The target is a bacterial gliding motility-associated C-terminal domain-containing protein, or possibly one domain of it. Its binding site spans several strands and neighbouring loops, mixing hydrophobic, polar and positively charged side chains. All structures and binding effects described here are computed, not measured.

Target sequence: MKVYKGPDIFVPNAFTPNNDGRNDVLKAIPVGIKVFKYFVIYNRYGEKIFHSTNPSQGWNGNLNGRLQPNGVFVWYAEGEDVNGKLITRKGTVLLLQ

Starting design, a 90-residue minibinder: DNLALLKEAVLVFLFFARMGATEEEVKRFAKNVDIAEKVVKKQKNASSKEIRLFRRFKKLVREFAKGLRKGNSEEALEKLKDFFEELESQ

Folding the sequences together gives this model.
Amino acid sequence: MKVYKGPDIFVPNAFTPNNDGRNDVLKAIPVGIKVFKYFVIYNRYGEKIFHSTNPSQGWNGNLNGRLQPNGVFVWYAEGEDVNGKLITRKGTVLLLQ
Amino acid sequence: DNLALLKEAVLVFLFFARMGATEEEVKRFAKNVDIAEKVVKKQKNASSKEIRLFRRFKKLVREFAKGLRKGNSEEALEKLKDFFEELESQ
């Protein structure tokens, strides 16, 4: 039995954008979020390489038409719960080919 | 290139730590390092030196998390910076 820990935004630790139909797209997974505000990804240089305000959209590992090599990226995500409380999360993700 | 991946991971971690990473977030990063280590270990030509470097990094990340919990992470951060410089010299 899982214990609900309140509103949150989850992002997987790793994804494999190799077009095998599994973990090909990195998405933020909101739980208890009424208003999803953004999901953004930065590379090792601090450049924003992905931005979305739609939780159904995710990053497929491409930048300027080129699939990125194995690497580590920083993400941020933010939304509001049903009470209007701001929920902000950040973390890192491993891209594996 | 496993060493290139490790260098990138250390650089990203230092950036992530500078942004004010929490203990929980740092522990999750340690899991990313563990995943990367497992990928390297499955390679047929995997270097034991490379595997040990990933393990050293993972240990340092865990020390940083412990430092955050105890309110003193500066020593671990300096060790991480030294580790990055060591990697760059190779």

The binder meets the site with two helices. Helix 1 runs from target Asn70 and Arg44 across Val72 and Val74 to Tyr76 and Lys90. Helix 2 follows target Lys90, Thr92, Leu94 and Leu96, and reaches the loop around Asn13. Each variant applies binder edits to the working design, the best one so far.

## Variant 1: Val12Arg + Ala21Gln

Binder Val12, in helix 1, rests against target Arg44 and Val72, while Ala21, in a binder loop, grazes target Lys90. With these edits in place, the target is predicted to be engaged far worse than by the starting design. No reliable pose emerges. A long, positive side chain beside target Arg44 plausibly brings crowding and repulsion, though the loop edit may contribute.

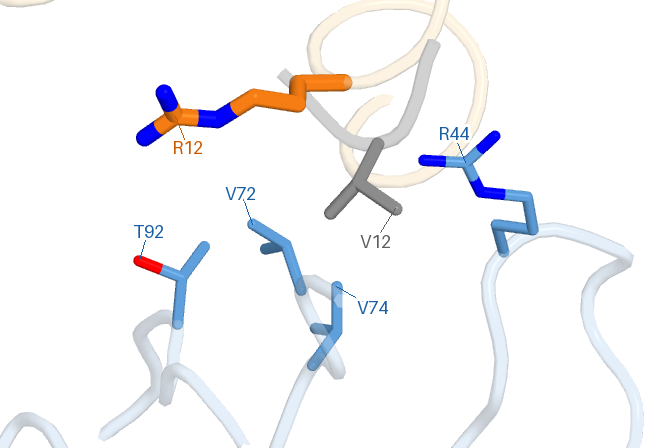
Val12Arg is shown with the old side chain gray, the new one orange, and target Arg44, Val72, Val74 and Thr92 blue. Dashes in these pictures mark polar contacts in a single prediction; the text counts only contacts that most of the models share.

## Variant 2: Phe16His + Lys31Leu

Binder Phe16, in helix 1, covers target Lys90, Gly91 and Thr92, whereas Lys31, in helix 2, only brushes target Asn13. With this pair, predicted binding gets much worse, and the binder cannot be placed with confidence. Glycine leaves the target backbone exposed, and histidine may be too small and polar to cover it well.

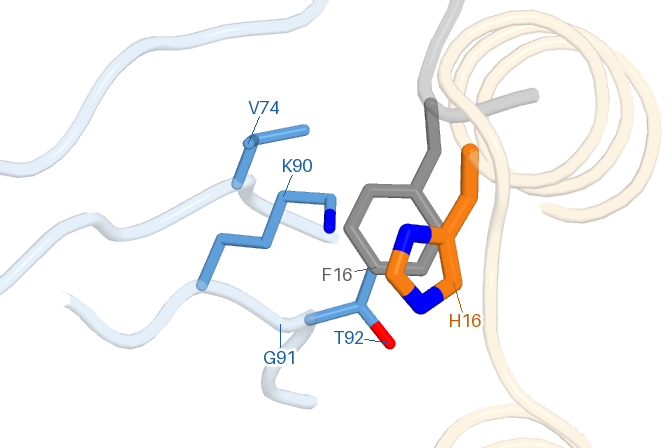
Phe16His is shown with target Val74, Lys90, Gly91 and Thr92.

## Variant 3: Phe16Lys + Ala21Gly

These edits replace the same ring over target Gly91 and the loop alanine near target Lys90. Should they be adopted, the target is expected to be held far more weakly. The model offers no dependable complex. Lysine would put a flexible, positive side chain next to target Lys90, and glycine may loosen the loop.

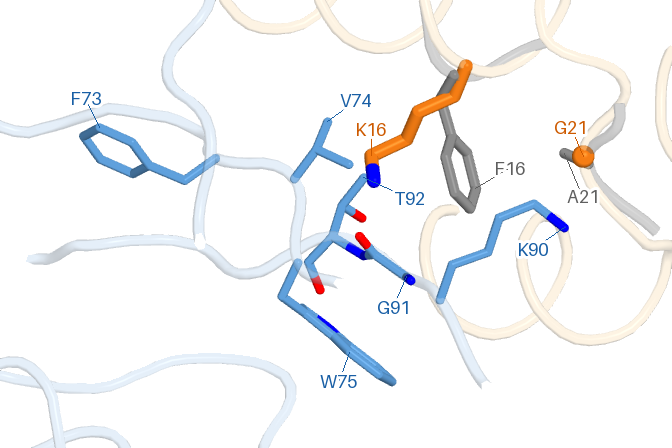
Phe16Lys + Ala21Gly is overlaid on the earlier design's pose, near target Val74, Lys90, Gly91 and Thr92.

## Variant 4: Glu8Gln + Ala21Val

Binder Glu8, in helix 1, forms a salt bridge with target Arg44, lies against Gly71 and hydrogen-bonds to the Val72 backbone. Binder Ala21 hardly reaches target Lys90. When these edits enter the working design, predicted binding is greatly improved, and both are carried forward.

Gln8 gives up the salt bridge but keeps the packing and hydrogen bond, and now also rests on target Val72. Val21 remains marginal to the interface. Binder Leu11, Phe15 and Phe16 gain contact with target Arg44, Gly46 and Val74, respectively, while binder Asn32 loses its bond to the target Thr92 backbone. A neutral amide may be easier to bury against backbone than a carboxylate, or valine may steady the loop; the effects cannot be separated.

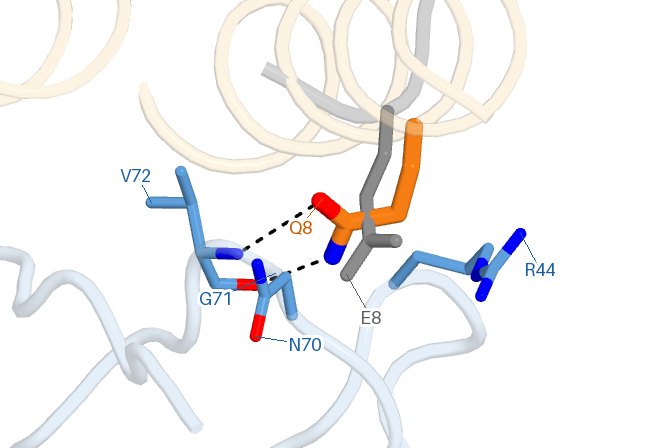
Glu8Gln is shown with target Arg44, Asn70, Gly71 and Val72.

## Variant 5: Arg28Trp + Phe29Tyr

In helix 2, binder Arg28 now skims target Asn13 and Trp75, and binder Phe29 sits on target Val72 and Thr92. In this variant, modelled recognition of the target is far poorer than in the working design.

Trp28 lies against target Pro12 and Asn13 and bonds to the Thr92 backbone, while Tyr29 retains only target Thr92. Binder Gln8 loses its packing against target Val72, as does binder Asn32 against target Val93 and Leu94. The bulkier residues may disturb how their neighbours sit.

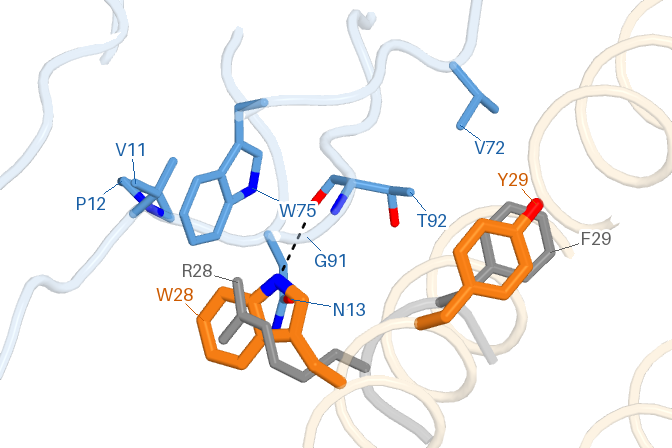
Arg28Trp + Phe29Tyr is shown with target Pro12, Asn13, Val72, Trp75 and Thr92.

## Variant 6: Ala9Gly + Val12Ile

Binder Ala9, in helix 1, lightly touches target Val72, and binder Val12 meets both that residue and target Arg44. With these edits in place, predicted engagement is much worse than for the working design.

Ile12 keeps valine's partners and adds target Val74, and binder Asn32 regains its bond to the target Thr92 backbone. However, Gly9 makes little contact, and binder Gln8, Leu11 and Phe15 each lose some packing. Isoleucine may prop the helix away, or glycine may destabilize it.

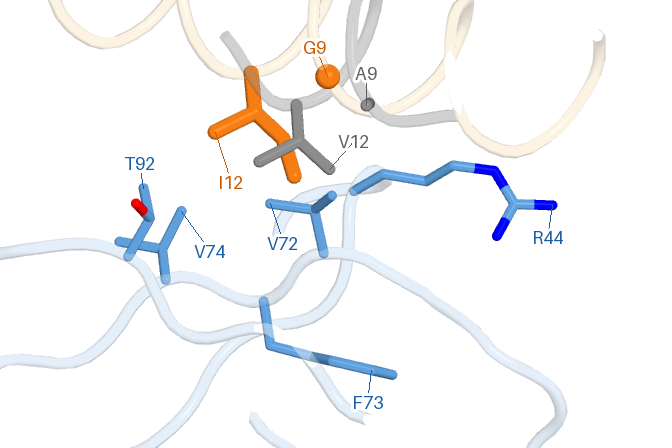
Ala9Gly + Val12Ile is shown with target Arg44, Val72 and Val74.

## Variant 7: Val12Phe + Glu25Tyr

Binder Val12 sits against target Arg44 and Val72, and Glu25, in helix 2, forms a salt bridge with target Lys90. Should both become aromatic, the target is predicted to be held far more weakly. No convincing pose is found. Phenylalanine probably overfills valine's space, and tyrosine cannot supply glutamate's charge.

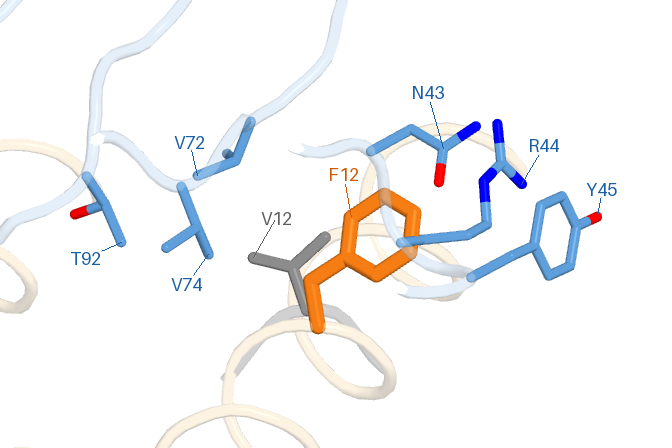
Val12Phe is overlaid on the earlier design's pose, near target Arg44, Tyr45, Val72 and Val74.

## Variant 8: Val12Asn + Met19Ile

Here the valine over target Val72 changes along with Met19, which extends from helix 1 to target Val74 and Tyr76. When the pair is introduced, computed binding is greatly weakened, and the binder's placement is uncertain. Asparagine is close to valine in size but polar, which may suit this spot poorly, while branched isoleucine may lack methionine's reach.

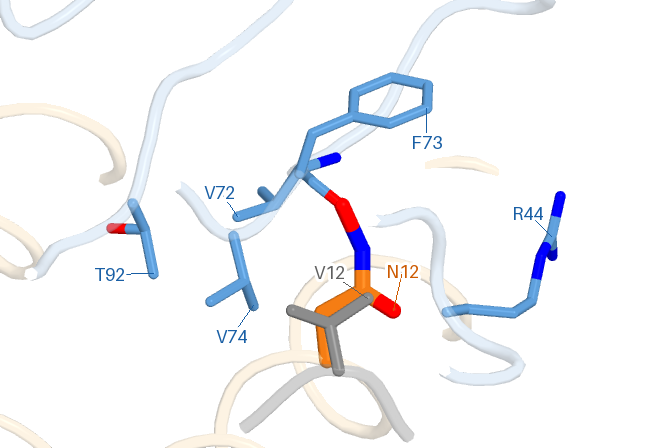
Val12Asn is shown with target Arg44, Val72 and Val74.

## Variant 9: Arg28Leu + Asn32Tyr

Binder Arg28 makes only glancing contact, but Asn32, also in helix 2, hydrogen-bonds to target Thr92 and the Asn13 backbone and lies along Thr92, Val93 and Leu94. In this variant, predicted recognition is far poorer, with no trustworthy pose. A tyrosine ring probably cannot reproduce the compact polar link between the target's loop and strand.

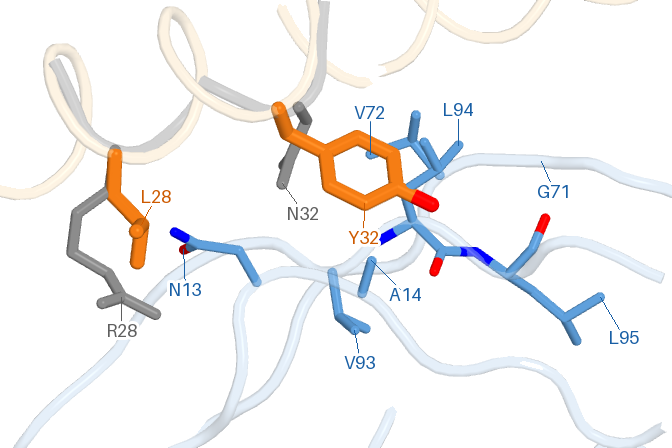
Arg28Leu + Asn32Tyr is overlaid on the earlier design's pose, near target Asn13, Ala14, Val93 and Leu94.

## Variant 10: Gln8Met + Ala9Phe

Binder Gln8 contacts target Arg44 and Gly71 and bonds to the backbone of Val72, a residue that binder Ala9 just reaches. With these edits in place, the target is expected to be engaged far less well. The model settles on no clear arrangement. Methionine lacks the amide's hydrogen-bonding groups, and phenylalanine may be too large beside it.

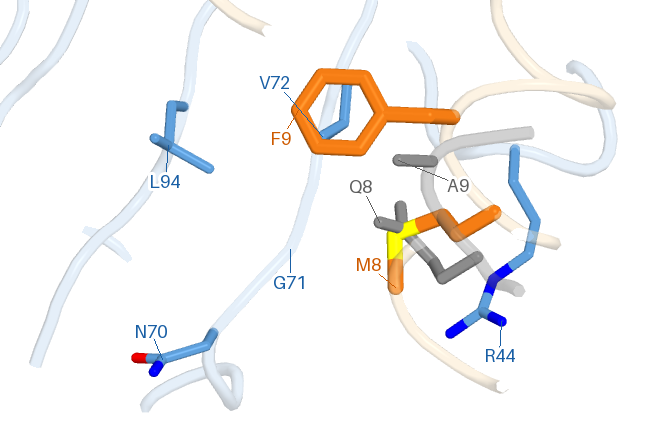
Gln8Met + Ala9Phe is shown with target Arg44, Gly71, Val72 and Leu94.

## Variant 11: Gln8Asn + Ala30Leu

This pair shortens the amide bonded to the target Val72 backbone and enlarges Ala30, a helix 2 residue without consistent target contact. Now predicted binding gets better, and both edits join the working design.

Asn8 no longer packs against target Val72 but keeps the backbone bond and the contacts with target Arg44 and Gly71. Binder Asn32 gains a bond to the target Val93 backbone, and binder Ala36 meets target Leu94. The shorter amide may let the helices settle more favorably. Leu30 stays off the interface, so any contribution from it is probably indirect.

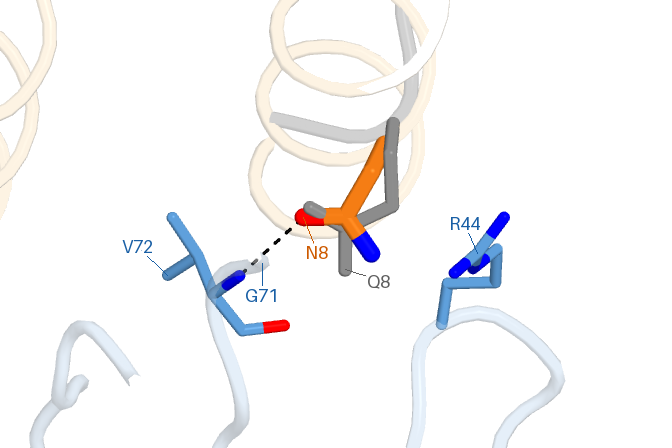
Gln8Asn is shown with target Arg44, Gly71 and Val72.

## Variant 12: Asn8Leu + Phe29Leu

Binder Asn8 bonds to the target Val72 backbone, and binder Phe29 leans on target Val72 and Thr92. Should both become leucine, the target is predicted to be held much more weakly. No reliable complex results. Leucine resembles asparagine in shape but cannot make its side-chain hydrogen bond, and at position 29 it may cover less surface than the ring.

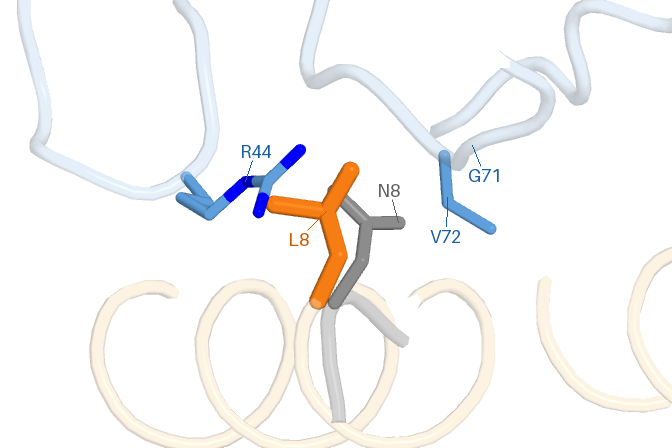
Asn8Leu is overlaid on the earlier design's pose, near target Arg44, Gly71 and Val72.

## Variant 13: Leu5Gln + Val12Ile

Binder Leu5, early in helix 1, touches target Asn70, while binder Val12 still meets target Arg44 and Val72. When these edits are introduced, modelled binding is sharply weakened and the pose is unresolved. Isoleucine at position 12 has now fared poorly with different partner edits, suggesting a tight space, although losing Leu5 may also matter.

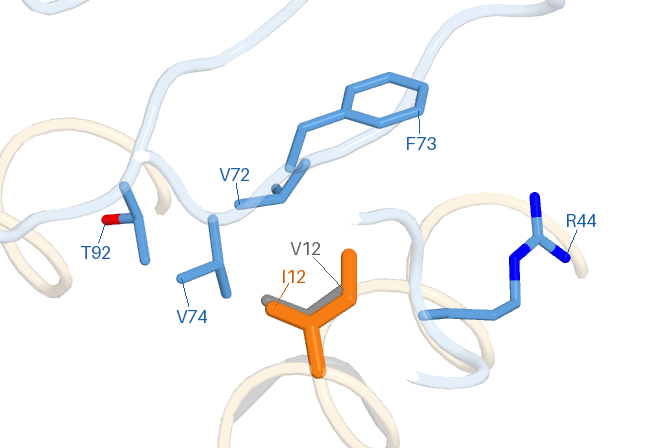
Val12Ile is overlaid on the earlier design's pose, near target Arg44, Val72 and Val74.

## Variant 14: Leu5Ser + Val39Ala

Binder Leu5 rests on target Asn70, and Val39, in helix 2, on target Leu96. In this variant, recognition is predicted to be far poorer than in the working design, and no firm placement emerges. Both edits remove hydrophobic surface, so packing at the edge of the site may be important.

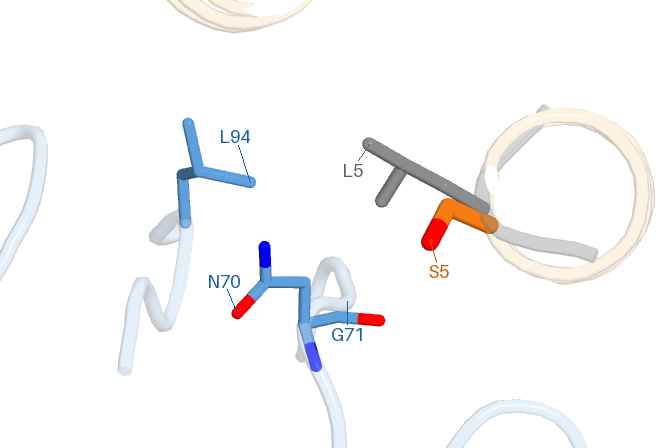
Leu5Ser is overlaid on the earlier design's pose, near target Asn70, Gly71 and Leu94.

## Variant 15: Leu5Val + Asn8Tyr

Together, binder Leu5 and Asn8 contact target Arg44 and the stretch from Asn70 to Val72. With these edits in place, computed engagement is far worse. The binder adopts a different pose, in which Val5 has no stable contact and Tyr8 hydrogen-bonds to target Tyr38 and lies against target Tyr42 and Tyr76. The ring probably does not fit where the amide sits.

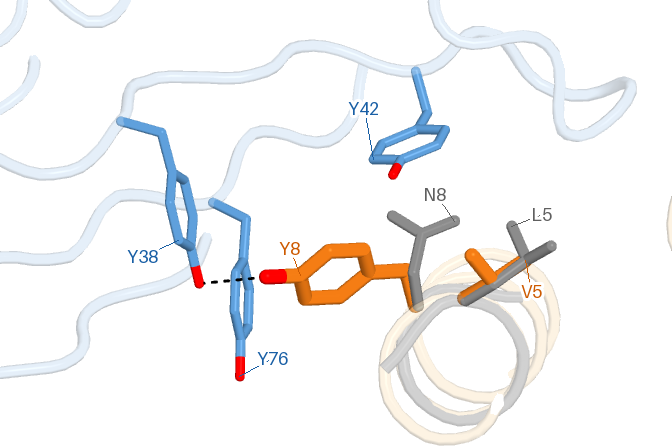
Leu5Val + Asn8Tyr is shown with target Tyr38, Tyr42 and Tyr76, the earlier binder overlaid on the variant's pose.

## Variant 16: Ala9Thr + Ile35Met

Binder Ala9 grazes target Val72, and Ile35, in helix 2, sits on target Leu94. With these edits in place, the target is predicted to be engaged better than by the working design, and both are kept.

Thr9 now rests against target Val72, and Met35 reaches target Ala14 as well as Leu94. Binder Met19 gains contact with target Lys90. In exchange, binder Phe29 leaves target Val72, and binder Asn32 loses its backbone bond to target Val93 and its packing against Leu94. A little more bulk at position 9, longer reach at 35, or both may fill unused space.

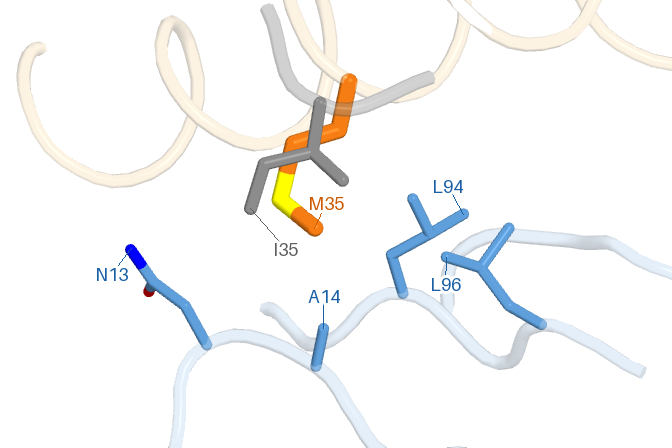
Ile35Met is shown with target Asn13, Ala14, Leu94 and Leu96.

## Variant 17: Leu11Gly + Phe29His

Binder Leu11, in helix 1, lies against target Arg44 and Tyr45, and binder Phe29 against target Thr92. With this pair, predicted binding gets much worse.

Gly11 scarcely reaches target Arg44, and binder Asn8 loses contact with it. His29 keeps its packing and adds a hydrogen bond to target Thr92. Binder Asn32 shifts its backbone bond from target Asn13 to Thr92 and leaves Val93. Although binder Val12 and Val39 gain packing, the lost cover around target Arg44, a less stable helix or a more polar ring may outweigh it.

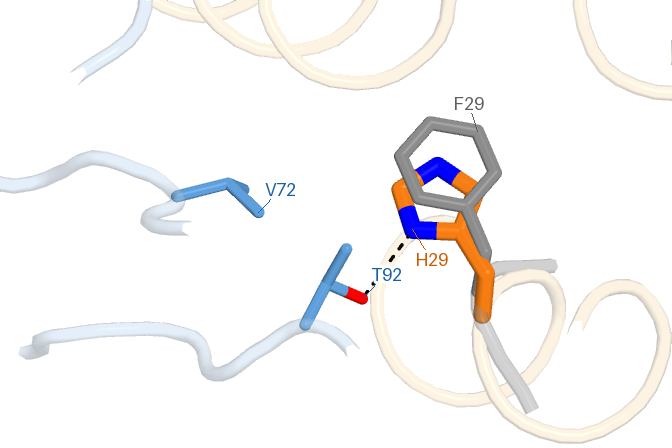
Phe29His is shown with target Val72 and Thr92.

## What the target wants

The best design is variant 16, which is predicted to bind far better than the start and differs from it by Glu8Asn + Ala9Thr + Ala21Val + Ala30Leu + Ile35Met.

Final sequence: DNLALLKNTVLVFLFFARMGVTEEEVKRFLKNVDMAEKVVKKQKNASSKEIRLFRRFKKLVREFAKGLRKGNSEEALEKLKDFFEELESQ

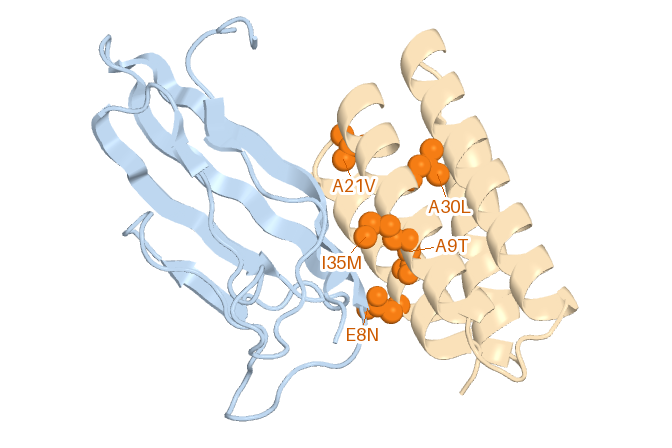
The final complex has the target in pale blue, the binder in pale orange, and side chains that differ from the start as orange spheres.

Because every variant pairs its edits, preferences at single positions remain inferences. On helix 1, the predictions favor a neutral amide at position 8, bonded to the target Val72 backbone, with modestly sized Thr9 and compact, hydrophobic Val12 beside it. Larger hydrophobic residues surround them: Leu5 on target Asn70, Leu11 on target Arg44 and Tyr45, Phe15 and Met19 around target Val74, and Phe16 over target Gly91.

On helix 2, they favor acidic Glu25 opposite target Lys90, a nonpolar ring at 29 on target Thr92, the small amide of Asn32 between target Asn13 and Thr92, and flexible Met35 across target Ala14 and Leu94. Binder Val21 and Leu30 accompany predicted gains, but their contacts do not explain them.

The predictions argue against enlarging Val12 or making it polar, putting hydrophobic or aromatic residues in place of the amides at 8 and 32, replacing Phe16 or Phe29 with more polar residues, trimming the outer hydrophobic side chains, and introducing glycine into helix 1.